# Side-chain changes in a minibinder against a Nitzschia single-stranded DNA binding protein

A phenylalanine on a β-strand, lying beside a lysine-rich loop, marked the site on the single-stranded DNA binding protein from Nitzschia. The starting design, a 74-residue minibinder, met this surface with two helices and the acidic loop between them. All structures and binding outcomes described here were predictions, with no experimental measurement behind them.

Target sequence: MVKINLFSGSIKILEDSYHSLVTKDYKIIIAPASIIYQKQCKQISIIVWKHLEYQKHLKDRFFVSNKYLLVEGYLSFKNQAIISNMPKKKKHLVLKITKAYEIYKPF

Starting binder sequence: SEEAYKRLFDLFMKLVEKLQNMDDDEDDEDDEDDFEGGSSNARAEAILAQALNILNNAEEEGAEEAIAKMEALL

Predicted complex (target, then binder):
């Protein structure tokens, strides 16, 4: 079975990211973001499971407030808020980013 | 065509909102508090995957067909 939760699109980072866990092999970067499509927004949480050796292209400066990124990753739902300032919802939409590129504001 | 894609994304956002409020039963929800672990959202995620496939193929299939498929998921 192929993985079918793949998302490719533009996002805006809403607030500076923070690091949740750092090990010798990877670190977890977390930030609130919005999916952007033709001036429409859907708020999400991003999680970057950055492998420190294989994903060096995921620069820390990408994950700061007001950055726009073209991303590829996997969408899922989590039952608990990953970011404390997220609205209370039963499920939270989370994007696990695998690739990201800086872009200019799309609108 | 730009209005069609706007309609499609509107439908996607409505579907996601519905899925976020879906009572996805707890087939095996009562387990670890691990970062990756947690809850099963299998049904909601299956529908999300279908919606993402519609979005990812919309340019190839055409917005009208994508809209019809997305409406069927709602």

That phenylalanine, target F77, was surrounded by binder L19, Q20, N41, A44 and L48. Helix 1 of the binder ran past target Y37, Q40 and K42 toward the lysines K89, K90 and K91. Helix 2 crossed target S76 and L75 and reached the target's N-terminal segment, I4 to F7. In each round, a script applied one or more changes to the running best, against which the variant was then compared.

## The binder loop and the adjoining helix ends

Round 1 combined E17V, N21S, F35L and E45Q, and the variant greatly underperformed the starting design in silico. Binder E17 had formed salt bridges with target K42 and K89, while binder E45 had rested against target S76 and hydrogen-bonded to the F77 backbone. Binder N21 and F35 had only grazed target K90 and K78, respectively. The variant could not be placed reliably on the target. Removing negative charge opposite a lysine-rich surface may have contributed, but the effects of the four changes could not be separated.

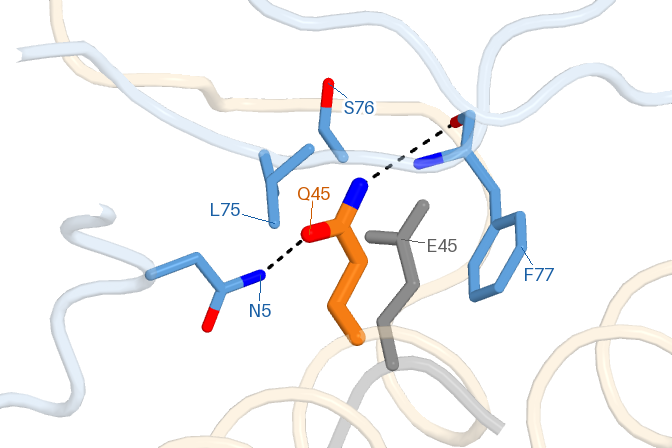
The E45Q change near target N5, L75, S76 and F77, with the old side chain in gray, the new one in orange and target residues in blue. In every panel, a dashed line is a polar contact in that particular model; some don't hold up in repeat predictions, and the text doesn't count them.

In round 2, A44G was computed to be strongly unfavorable. The alanine, early in helix 2, had fitted against target F77 and K91, and with glycine no dependable binding arrangement emerged. Glycine lacks the methyl group and makes a helix more flexible, so the change may have cost both a close nonpolar contact and local order.

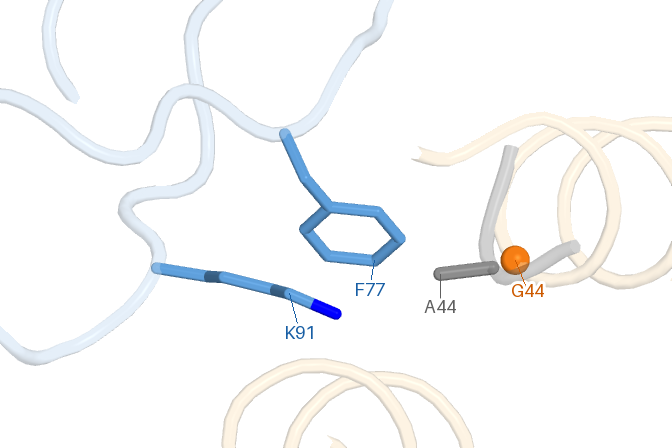
The A44G change, shown with target F77 and K91.

D23V, tested in round 3, was predicted to weaken binding. The aspartate in the binder loop had lain against target K90 and formed a salt bridge with it. Valine could not pair with that charge, which offered a likely explanation, although the variant's position was too uncertain for new contacts to be assigned.

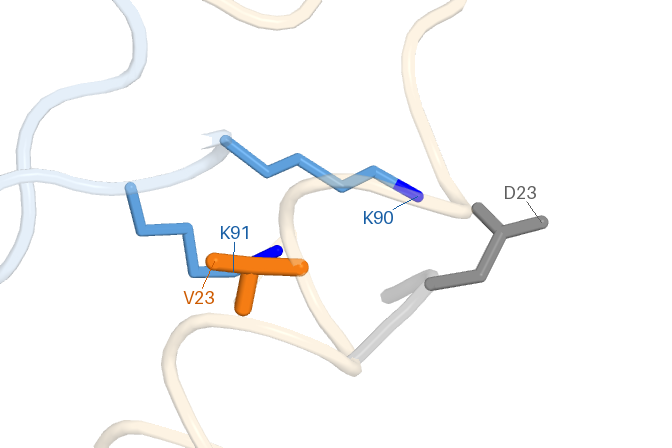
The D23V change beside target K90 and K91, with the variant superimposed on the earlier design's pose.

Round 4 introduced M22K, which underperformed the running best in silico. The backbone of binder M22 had hydrogen-bonded to target K91, whereas the lysine only brushed target K90 and K91. Binder E17 lost its salt bridge to target K42, and binder Q20 lost its hydrogen bonds to target K42 and from its side chain to the K91 backbone. New contacts, of binder Y5, F9 and Q20 with target Q38, K42 and K89 respectively, evidently did not compensate. A positive charge near the target's lysines may have unsettled this polar network.

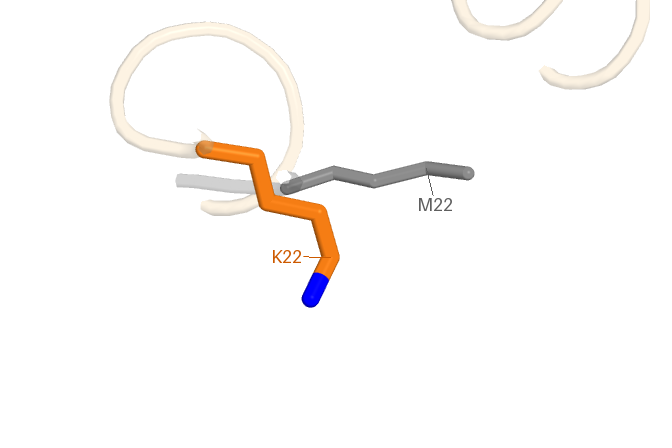
The M22K change, with no target residue near enough to be drawn.

The change in round 5, L19F, was predicted to be very harmful. The leucine, near the end of helix 1, had leaned on target F77, and the variant had no well-defined position on the target. Aromatic rings can pack well together, but here the larger, flatter side chain probably did not fit the space that leucine had occupied.

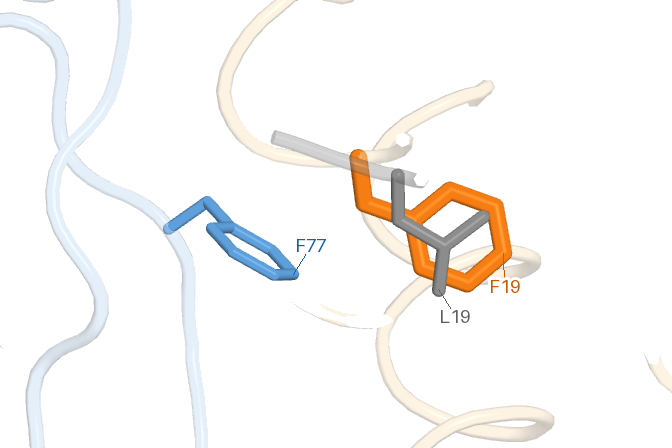
The L19F change next to target F77.

In round 6, Q20S was computed to be unfavorable. The glutamine had hydrogen-bonded to target K42, contacted target F77 and K89, and engaged the target K91 backbone through both its side chain and its own backbone. No trustworthy complex was obtained with serine. Although also polar, serine was presumably too short to span the gap between these partners.

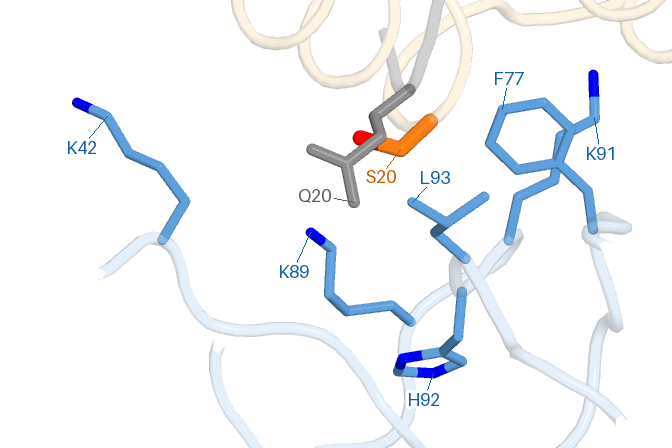
The Q20S change among target K42, F77, K89, K91, H92 and L93.

Round 7 tested N41S, which was predicted to weaken binding. The asparagine, at the end of the binder loop, had sat against target F77 and K91 and hydrogen-bonded to N79, K91 and the F77 backbone. Serine kept only a glancing contact with K91, and the side chain of binder Q20 also lost its bond to that residue's backbone. Binder Y5, V16 and E45 gained contacts elsewhere, but these apparently did not replace what the longer amide had provided. The starting design remained the running best.

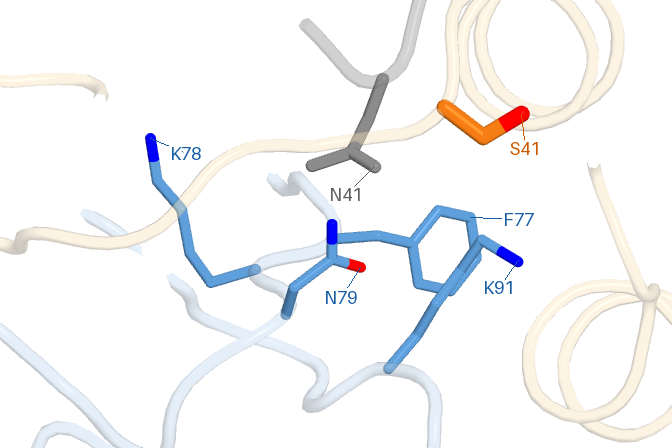
The N41S change, shown with target F77, K78, N79 and K91.

## The first turns of each helix

K6Q, the change in round 8, was predicted to strengthen binding and was carried forward in the new running best. The lysine had only skimmed target Y37 and Q38. Glutamine settled against both and hydrogen-bonded to Q38, although binder N41 lost its packing against target F77. A neutral amide, able to donate and accept hydrogen bonds, plausibly suited this uncharged polar patch better than lysine did.

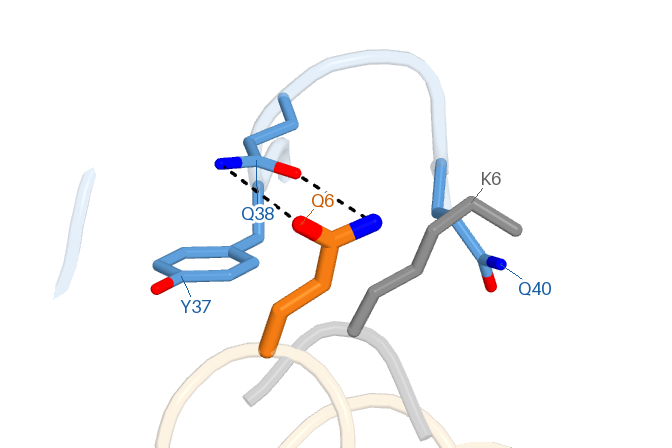
The K6Q change near target Y37, Q38 and Q40.

Round 9 brought together Y5L, D10H, M22E and A44L, a set computed to be highly unfavorable. Binder L5 contacted target Q38, where the tyrosine had grazed target Y37. Binder H10 and E22 lacked their predecessors' hydrogen bonds to target Q40 and K91, and binder L44 touched target K91 but no longer F77. The binder shifted, gaining some contacts along helix 1 but losing the salt bridges of its E17 and the bond from its Q20 to target K42. Crowding at binder position 44 was one possible cause, though no change was isolated.

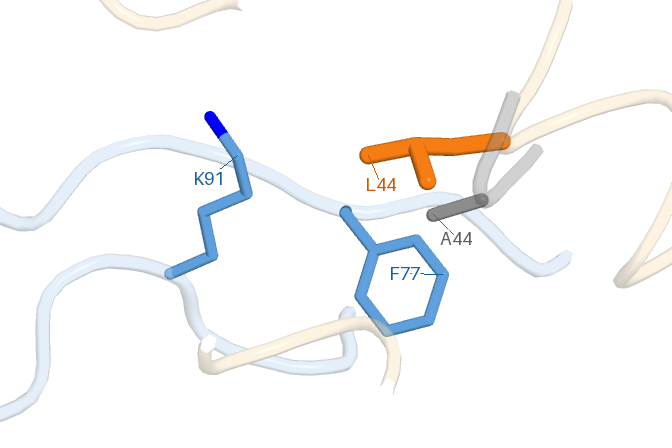
The A44L change beside target F77 and K91.

In round 10, A44M alone underperformed the running best in silico by a wide margin. Whereas alanine had nestled against target F77 and K91, the methionine variant could not be positioned with any certainty. Together with the glycine and leucine variants, this suggested a space that needed a methyl group and had room for little more.

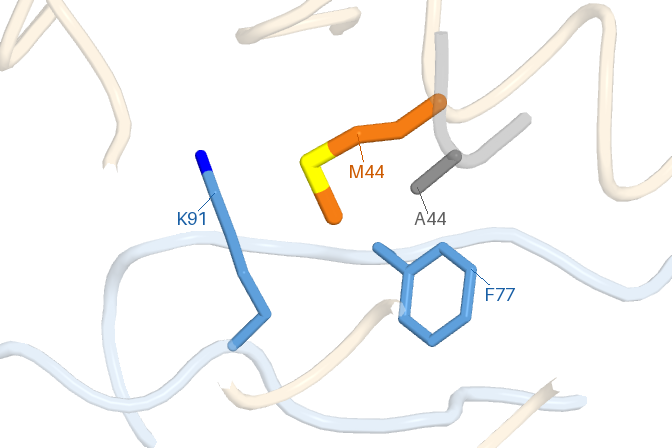
The A44M change, shown with target F77 and K91.

## Helix 2 and the target's N-terminal segment

Round 11 examined L52M, which was predicted to be harmful. The leucine had covered a largely nonpolar patch formed by target N5, L6, F7 and L75, of which methionine retained only F7 and L75. Binder A49 also lost contact with target I4, while binder Q20 gained packing against target K91. The unbranched side chain seemed to fill the patch less completely.

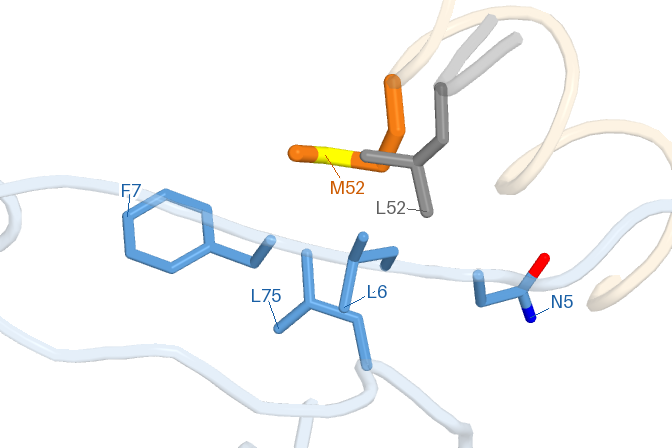
The L52M change among target N5, L6, F7 and L75.

N56D followed in round 12 and was computed to be unfavorable. The asparagine had hydrogen-bonded to the backbone of target L6, but aspartate made no lasting contact. The binder moved, and despite new contacts such as binder F35 with target W49, it lost the E17 salt bridges and the bond from Q20 to target K42. The aspartate side chain cannot donate a hydrogen bond, which would explain the result if the partner was a backbone carbonyl.

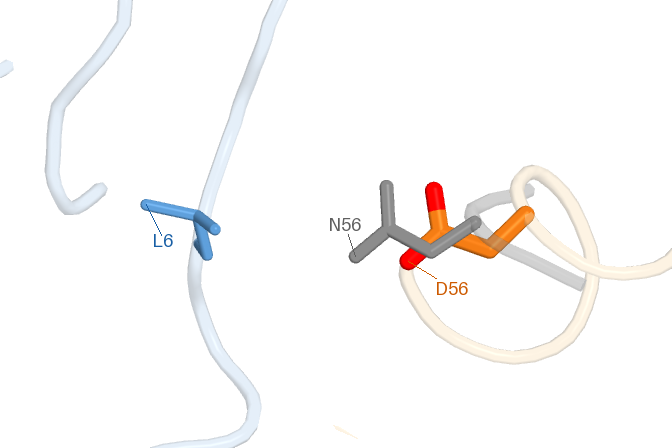
The N56D change next to target L6.

## The contact faces of both helices

Round 13 combined Y5R, M13I, A42K and A49S, and the variant outperformed the running best in silico, so all four were kept alongside K6Q. Binder S49 hydrogen-bonded to the backbone of target I4, a residue that alanine had merely rested against. Binder M13 had by then been touching target I35, C41 and K42, and isoleucine retained only K42. Binder position 5 still just grazed target Y37, and binder position 42 still had no persistent partner.

Elsewhere, binder F9 and E17 gained packing against target Q40 and K42, respectively, and binder E45 hydrogen-bonded to target N5. The added bonds to the target's N-terminal segment may have helped, but no single change could be credited.

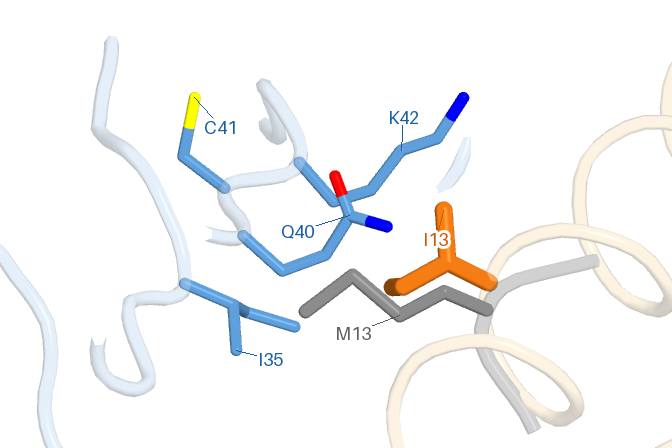
The M13I change near target I35, Q40, C41 and K42.

In round 14, L52F was predicted to weaken binding severely. Phenylalanine touched the same target residues as leucine had (N5, L6, F7 and L75), so its own contacts did not explain the outcome. However, binder N56 lost its bond to the target L6 backbone, and binder Q6 and E17 lost packing against target Y37 and K42. The ring may have propped the binder away from the surface. As with methionine, hydrophobicity without leucine's shape appeared insufficient.

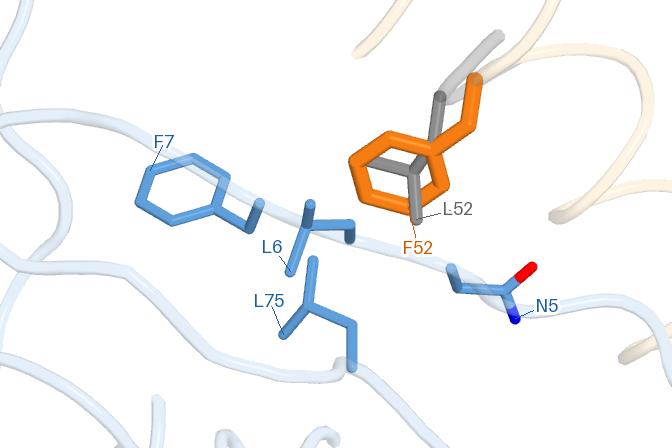
The L52F change, shown with target N5, L6, F7 and L75.

Q20P, tested in round 15, was computed to be strongly unfavorable. The glutamine had linked target K42, F77 and the K91 backbone, and no reliable placement was found for the variant. Like serine, proline lacked the reach of the long amide. It also has no backbone NH and tends to distort helices, which may have accounted for the larger penalty.

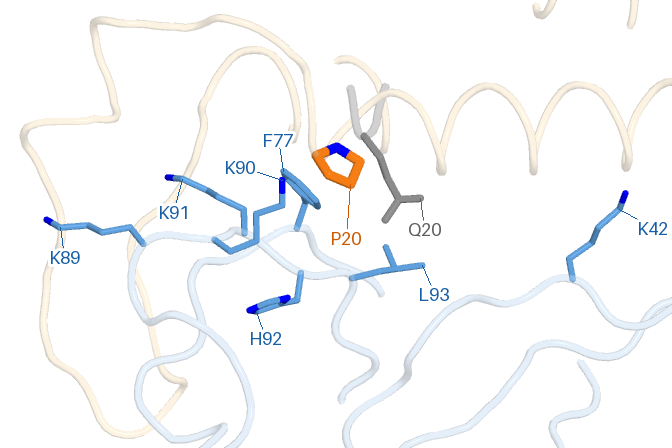
The Q20P change among target K42, F77 and K89 through L93.

Round 16 introduced V16L, which was predicted to be helpful and entered the running best. By this stage the valine had been making only marginal contact with target K42 and L93, whereas leucine packed against both. Binder F12 and L48 gained contacts with target F7 and S76, although binder N41 and S49 lost their bonds to the backbones of target F77 and I4. Leucine's extra carbon probably helped it reach target L93 and the aliphatic stem of K42, and its greater helix propensity may also have contributed.

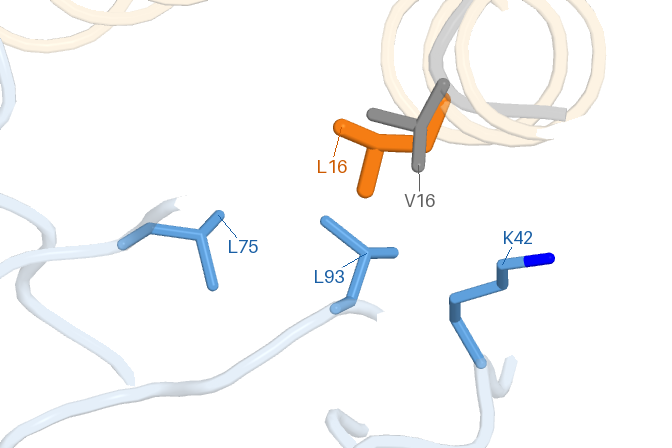
The V16L change near target K42, L75 and L93.

## The interface as a whole

The best design overall was the round 16 variant, carrying Y5R, K6Q, M13I, V16L, A42K and A49S. It greatly outperformed the starting design in silico, and its interface was predicted with confidence.

Final binder sequence: SEEARQRLFDLFIKLLEKLQNMDDDEDDEDDEDDFEGGSSNKRAEAILSQALNILNNAEEEGAEEAIAKMEALL

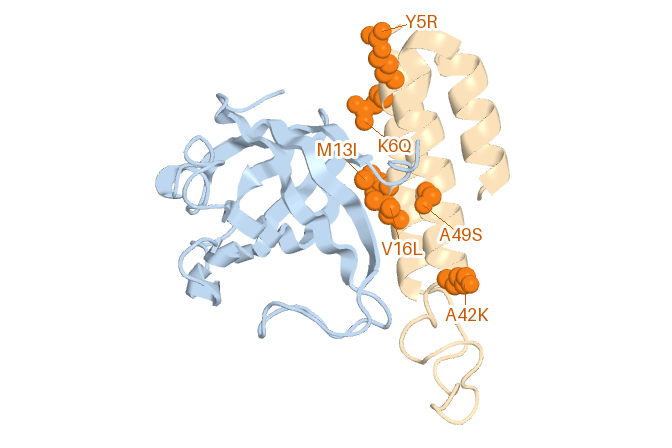
The final complex, with the target in pale blue, the binder in pale orange and side chains that differ from the start as orange spheres.

The predictions favored closely sized nonpolar side chains on the binder: leucine at 19 and alanine at 44 beside target F77, leucine at 16 against target K42 and L93, and leucine at 52 over target F7 and L75. Around these they favored amides, with binder Q6 at target Y37 and Q38, binder Q20 between target K42 and the K91 backbone, binder N41 at target N79, and binder N56 at the target L6 backbone. Acidic binder residues E17, D23 and D24 paired with target K42, K90 and K91, respectively, although only D23 was tested alone.

The predictions argued against aromatic rings at binder positions 19 and 52, methionine at 52, and either glycine or a long side chain at 44. They also disfavored serine at 20 or 41, proline at 20, aspartate at 56, and, beside the target's lysine-rich loop, adding a lysine at 22 or removing the acid at 23.